Minibinder edits against a Methanobacterium iron-molybdenum cofactor biosynthesis domain

The binder covers an exposed strand of the target, the face of a neighbouring helix and the loops around them, a surface with both hydrophobic and charged side chains. The target is a dinitrogenase iron-molybdenum cofactor biosynthesis domain-containing protein from Methanobacterium. All structures and binding effects described here are computed, and none is measured.

Target sequence: MGDDQIKNILFPTEDEMGLNSPICPHFGKTPYLTLLKVEDDIIMDLKVFETQGRHAGGHATAAEVVLINDGDVVICGNLGGKAVEILGNGGVQVFSGANGTVSQAFHQWKNEDLKPGSLEPCTEGHH

Starting binder, 94 residues: MRKRRKRYEILKSAPETYRDEDGNYFVVVIEIIRIADGRKIVRISVTGYNPNGRKLELEIFLIIEGMSEEEIERIIREELERLKERLKRLLRAQ

Predicted structure:
């Protein structure tokens, strides 16, 4: 009955270098998404998606690419409220505040060192 | 018990393989996908293996609405060549 042991974890990244790729701090403008397929904390596969390019008709957004690829988790630096809403509606759990490389951010997530992104409206707390 | 519903439907898929002059082996998958909002997109997936067995994969998603079949074929060819060259560069860690 452990049918949810496999997770697709996506990171917005600055380049296509896999585990060594720096996290792109801006999810909506990320040039790449890096996907780790993880089972029992073991990385089983790695894929890189190019999320910005020039062609007729445009390209799928970063959030759409996450959903198309059955993303379970997004680990990022920052993302806007629209992206949080789209991903949350798609059942994707978001963690923010990551930095460094994919490998470092993945480790931070496994150790529960990242805050979950709010699926609720965020209050800035500037009062 | 609940399965995650797929957000897309694969309409066509055309896998191919190719070897380059450096001994790299590529698997290319080109799919036309209908996503949930009804738009058709092209997924181009290139997986490369160098002679040492290192594997890298790069994918892109192209929105093809309003494009003729000739334009779609041209753009796929151009993007595929670009992806192959990019992966070839990445695999050269000999």

At the start, the binder's fourth strand pairs through its backbone with target V48 and E50, and binder F61 lies against target F49, V65 and I68. Arginines on the binder helix reach target E16 and E50. Each trial is built on the working design, the best so far, and compared with it.

Trial 1 makes R39E/K55L/E57D, and predicted affinity decreases. Binder R39, on the third strand, has a salt bridge with target E64, and glutamate puts a like charge there instead. On the fourth strand, position 55 has no steady contact either way and 57 only grazes the target. The charge reversal is the likeliest cause, though it is not tested alone.

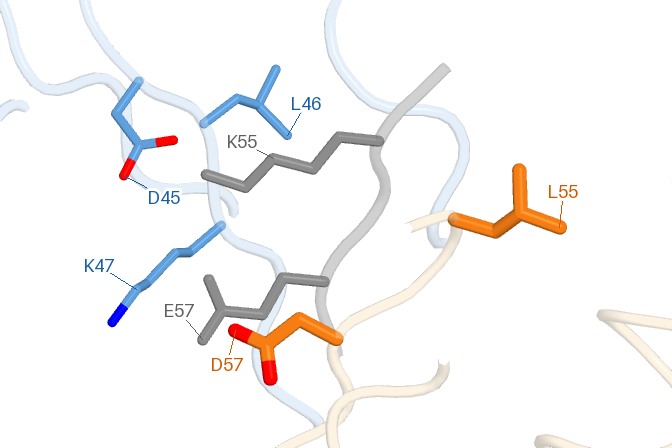
Binder E57D and K55L near target D45, L46 and K47, with old side chains in gray, new ones in orange and target residues in blue. Throughout, dashed lines are the polar contacts of just the one model drawn; only those that persist from model to model count as bonds in the text.

With E59N in trial 2, predicted affinity holds about level. This fourth-strand residue loses its salt bridge with target K47, but keeps its backbone hydrogen bonds to V48 and E50 and its packing on F49. The asparagine also bonds to the backbone of target V48. The charge appears dispensable.

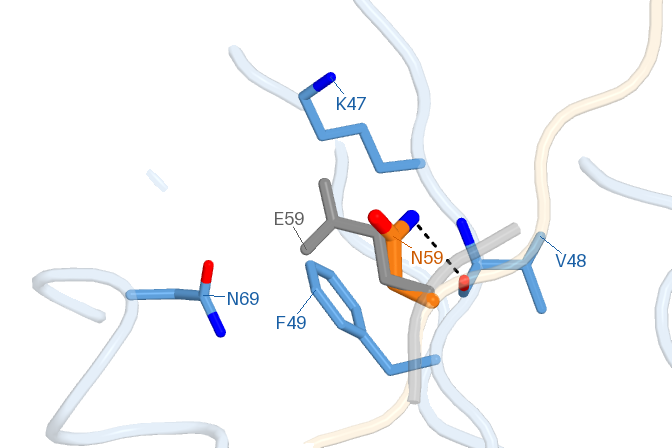
Binder E59N beside target K47, V48 and F49.

Trial 3 tries E57D alone, and the score hardly moves. Glutamate brushes target V48, and the shorter aspartate brushes L46, K47 and V48. This suggests that the decrease in trial 1 comes from R39E, K55L or the combination.

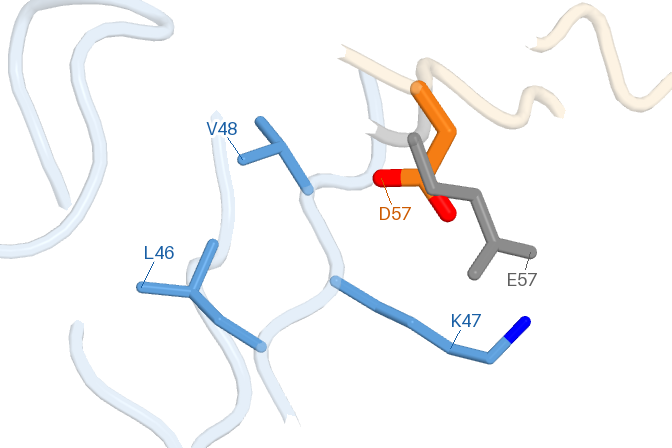
Binder E57D beside target L46, K47 and V48.

F61W/L62S, in trial 4, is far inferior by the score. The complex can no longer be modelled with confidence, so there are no new contacts to read. Tryptophan may be too bulky for the site that binder F61 fills, but the change to L62, which only skims target G58, could also contribute.

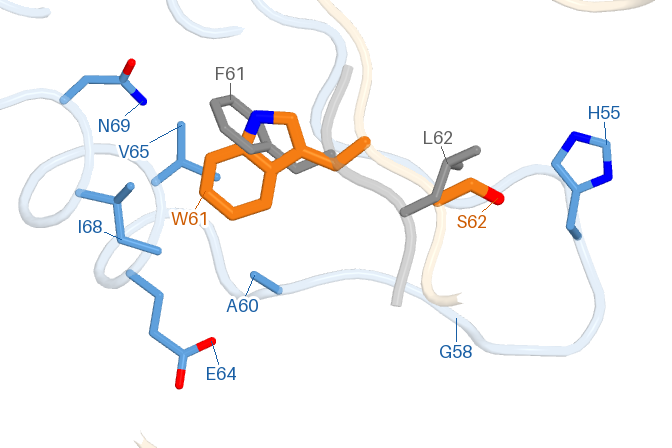
Binder F61W and L62S with target H55, G58, V65 and I68.

In trial 5, D37T/L58F decreases predicted affinity. Binder loop position 37 makes no lasting contact before or after. On the fourth strand, L58 rests on target Y32 and V48, whereas phenylalanine rests on E16 and V48. A ring may fit less well here than leucine, although the two edits are not separated.

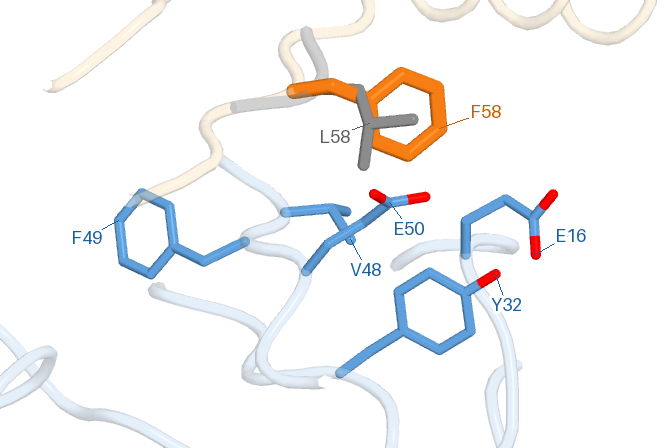
Binder L58F among target E16, Y32 and V48.

Trial 6 combines I35S/F61Y/I63A and is inferior by the score. Serine gives up the contact that binder I35, on the second strand, makes with target I68. Alanine at 63 keeps the backbone bond to target G58 but no longer packs on A60. Tyrosine retains the packing of F61 and adds hydrogen bonds to target N69 and the A60 backbone. The lost hydrophobic contacts plausibly outweigh these gains.

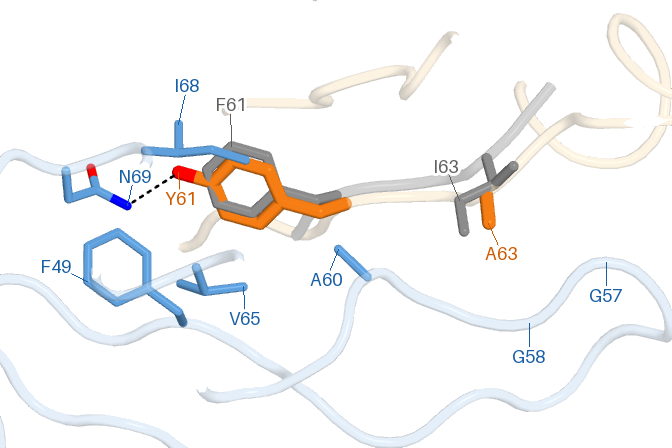
Binder F61Y and I63A with target F49, G58, A60, V65, I68 and N69.

For D37G/F61M in trial 7, predicted affinity is essentially unchanged. Binder position 37 again stays clear of the target. Methionine at 61 loses target F49 but still covers V65 and I68, and its backbone bonds to A60. A flexible hydrophobic side chain seems able to stand in for the ring.

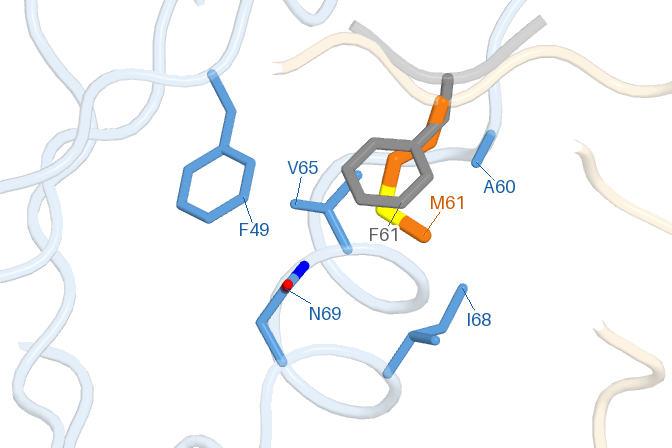
Binder F61M with target F49, A60, V65 and I68.

Trial 8 introduces L62H, and predicted affinity decreases. The leucine has only a glancing contact with target G58, while histidine lies against target H55. Binder L58 loses target Y32, but that also happens in trials 2 and 7 without penalty. The contacts do not explain the result.

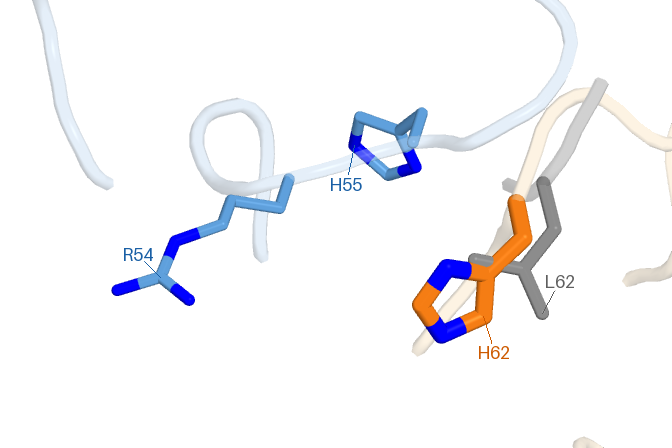
Binder L62H near target R54 and H55.

R43Q/L58Y follows in trial 9 and is inferior by the score. Binder position 43, on the third strand, has no steady partner in either form. Tyrosine at 58 leaves target Y32, packs on E16, V48 and E50, and hydrogen-bonds to E50. Both aromatics tried at 58 thus accompany a decrease, though each comes with a second edit.

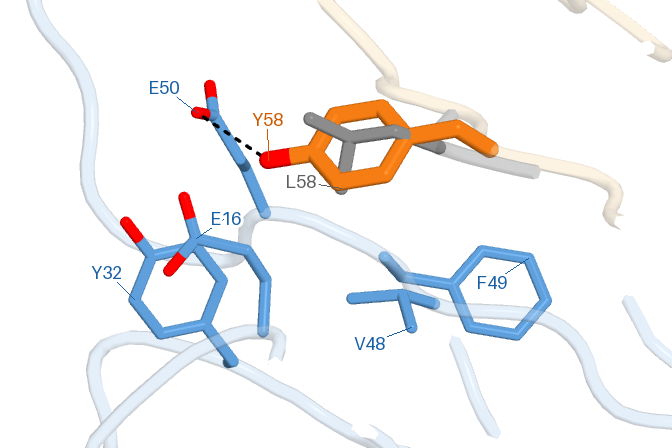
Binder L58Y among target E16, Y32, V48 and E50.

In trial 10, R89N increases predicted affinity. Neither side chain at this position on the binder helix holds a contact with the target, so the interface offers no explanation. R89N enters the working design.

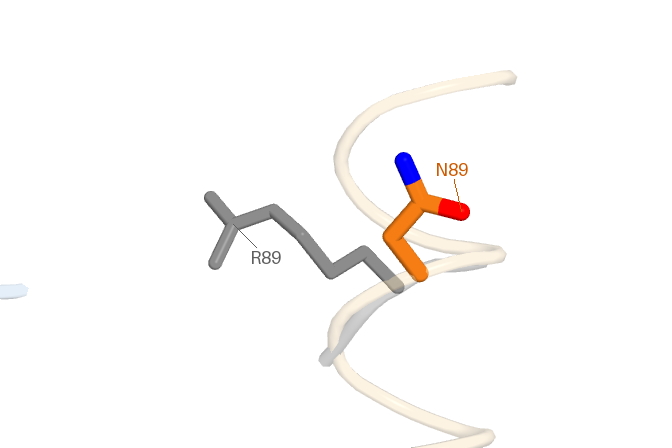
Binder R89N, with the old binder laid onto the new pose and no target residue near enough to draw.

Trial 11 makes R86K, which is superior by the score. In the working design, this helix arginine forms a salt bridge with target E16. Lysine bridges both E16 and E50 and hydrogen-bonds to target Y32. Its compact charged tip may sit better between the two acids. The edit is kept.

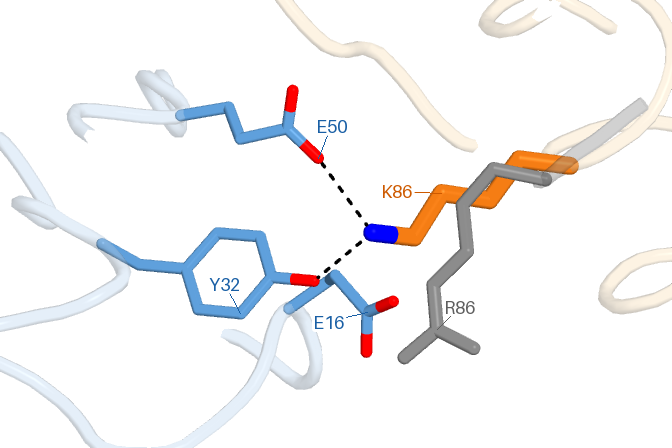
Binder R86K with target E16, Y32 and E50.

With R7Y/I33M/I75L in trial 12, predicted affinity increases. Binder R7, in the N-terminal loop, lies on target L67 and D70 and bonds to the G90 backbone. Tyrosine instead lies along the target helix, on E64, L67 and I68. Binder M33, on the second strand, just reaches target I68, and L75, on the binder helix, gains packing on target H55, although binder I41 loses I68. The new packing probably helps, but no single edit can be credited. All three carry forward.

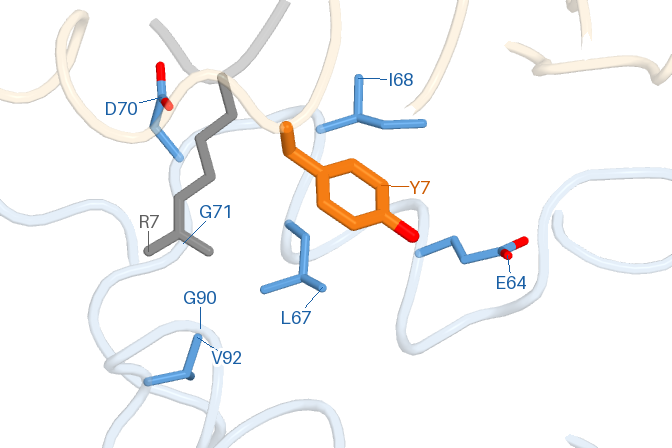
Binder R7Y with target E64, L67, I68, D70 and G90.

I63V, in trial 13, leaves predicted affinity about where it is. At this end of the fourth strand, valine preserves the isoleucine's backbone bonds to target H55 and G58 and its packing on G58 and H59. The extra carbon seems unnecessary, but the working design keeps I63.

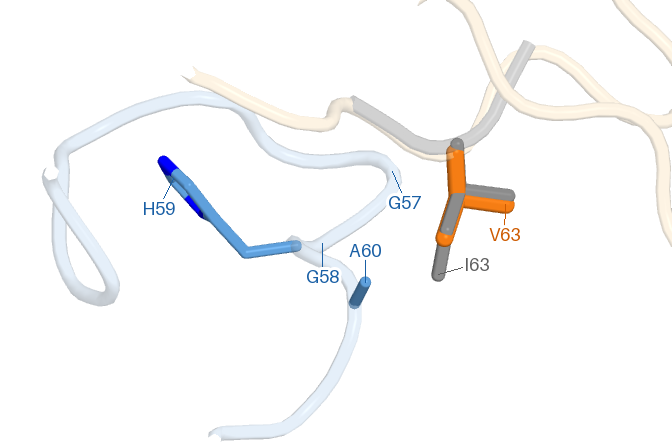
Binder I63V beside target G58, H59 and A60.

Trial 14 pairs P15S/I60V and is superior by the score. Binder position 15, on the first strand, is away from the interface, and valine at 60 rests on target E50 just as isoleucine does. Binder K86 gains packing on target E16, and binder R82 is no longer close to the like charge of target R54. These shifts may help, as might removing a proline from a strand, but the cause is unresolved. Both edits join the working design.

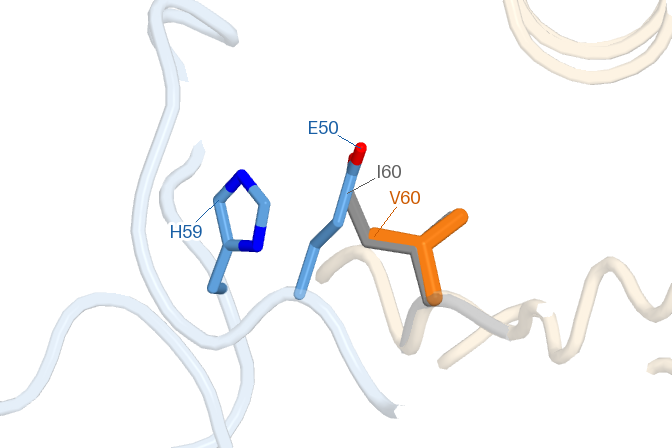
Binder I60V near target E50 and H59.

Y8I/M67Q decreases predicted affinity in trial 15. Isoleucine at 8, on the first strand, still touches target I68, but glutamine at loop position 67 loses the methionine's contact with target H55. Binder Y7 also loses target E64, and binder K55 loses a salt bridge with target D45. Reduced cover on H55 is one possible reason, and either edit could be responsible.

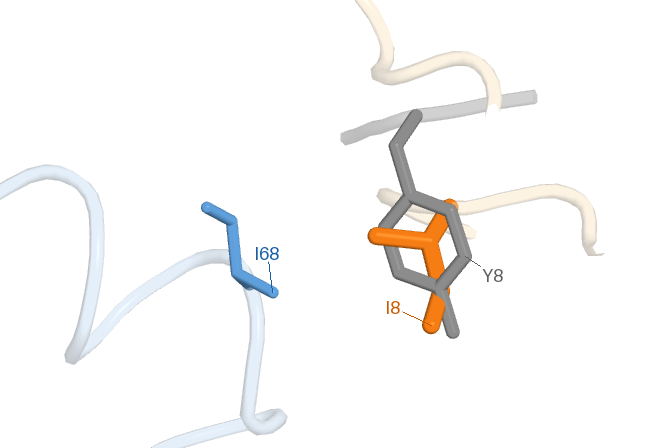
Binder Y8I beside target I68.

Trial 16 makes F61R, and predicted affinity decreases sharply. Arginine keeps the backbone bond to target A60 and the packing on I68, and adds a hydrogen bond to N69, but loses F49 and V65. Since methionine is tolerated without F49, the likely cost is losing V65 and placing a charge on a hydrophobic patch.

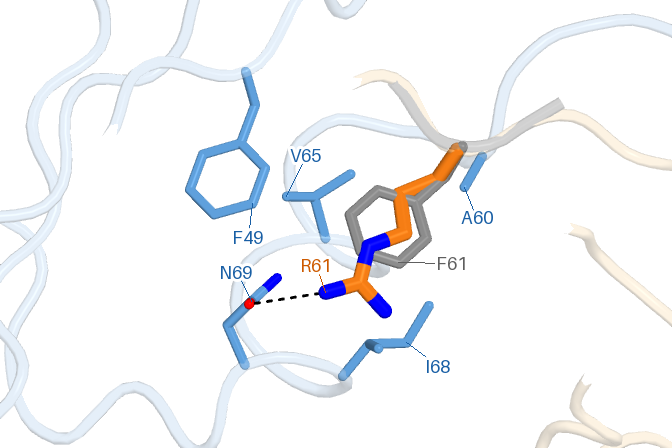
Binder F61R with target F49, V65, I68 and N69.

R2K, in trial 17, is about even by the score. The arginine near the binder's N-terminus makes only faint contact with target I6, D70 and D72, and lysine makes none that persists. The swap keeps the charge and seems to give up little. It is not carried forward.

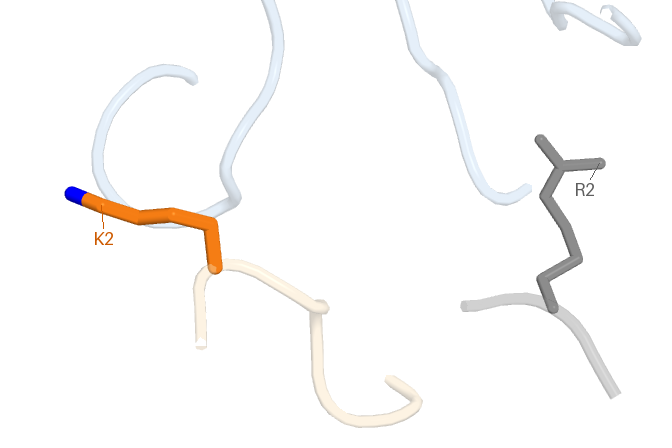
Binder R2K, with the old binder laid onto the new pose and no target residue within drawing range.

In trial 18, E59Q/L90F brings no clear change in predicted affinity. Like asparagine earlier, glutamine at 59 loses the salt bridge with target K47 while keeping the strand pairing and the contact with F49. On the binder helix, L90 touches target E16 and M17, and phenylalanine touches only M17. Binder K86 also loses E16, while binder R43 gains a hydrogen bond to target N69 and L56 packs on target V48, which may compensate. Neither edit is kept.

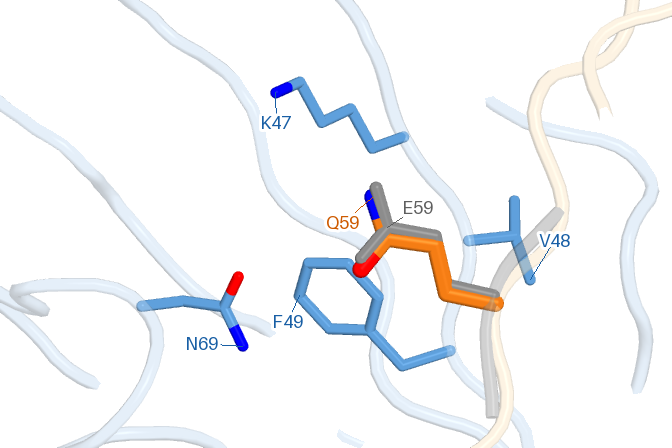
Binder E59Q beside target K47, V48 and F49.

The best design overall is that of trial 14, carrying R7Y/P15S/I33M/I60V/I75L/R86K/R89N. It is far superior to the start by the score, and its interface is modelled with confidence.

Final binder: MRKRRKYYEILKSASETYRDEDGNYFVVVIEIMRIADGRKIVRISVTGYNPNGRKLELEVFLIIEGMSEEEIERLIREELERLKEKLKNLLRAQ

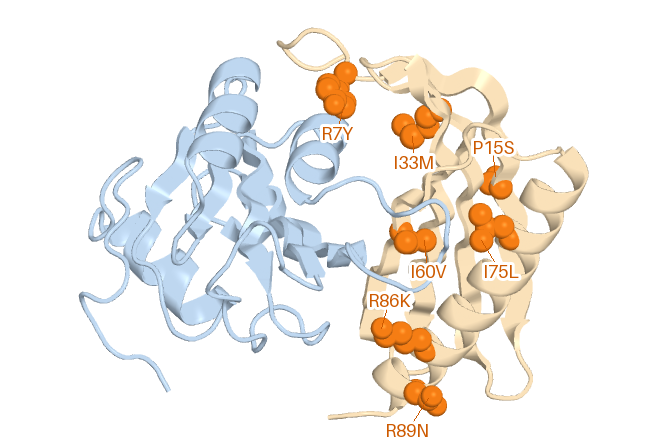
The whole final complex, with the target in pale blue, the binder in pale orange and side chains that differ from the start as orange spheres.

The predictions favor a binder strand, positions 57 to 63, that pairs by its backbone with target V48, E50, A60 and G58. Binder position 61 needs a hydrophobic side chain over target V65 and I68: phenylalanine or methionine serves, arginine is strongly disfavored, and tryptophan is suspect. Leucine is preferred to histidine at 62 and, less certainly, to an aromatic at 58. Position 63 accepts isoleucine or valine, and 59 does not need its charge.

Around that strand, the predictions favor lysine at binder 86, between target E16 and E50, and asparagine at 89 for reasons the contacts do not show. Evidence from combined edits supports covering target I68 with binder Y7, Y8 and I35, and target H55 with binder M67 and L75. It also argues against shrinking these hydrophobic contacts or putting an acid at binder 39, where arginine pairs with target E64.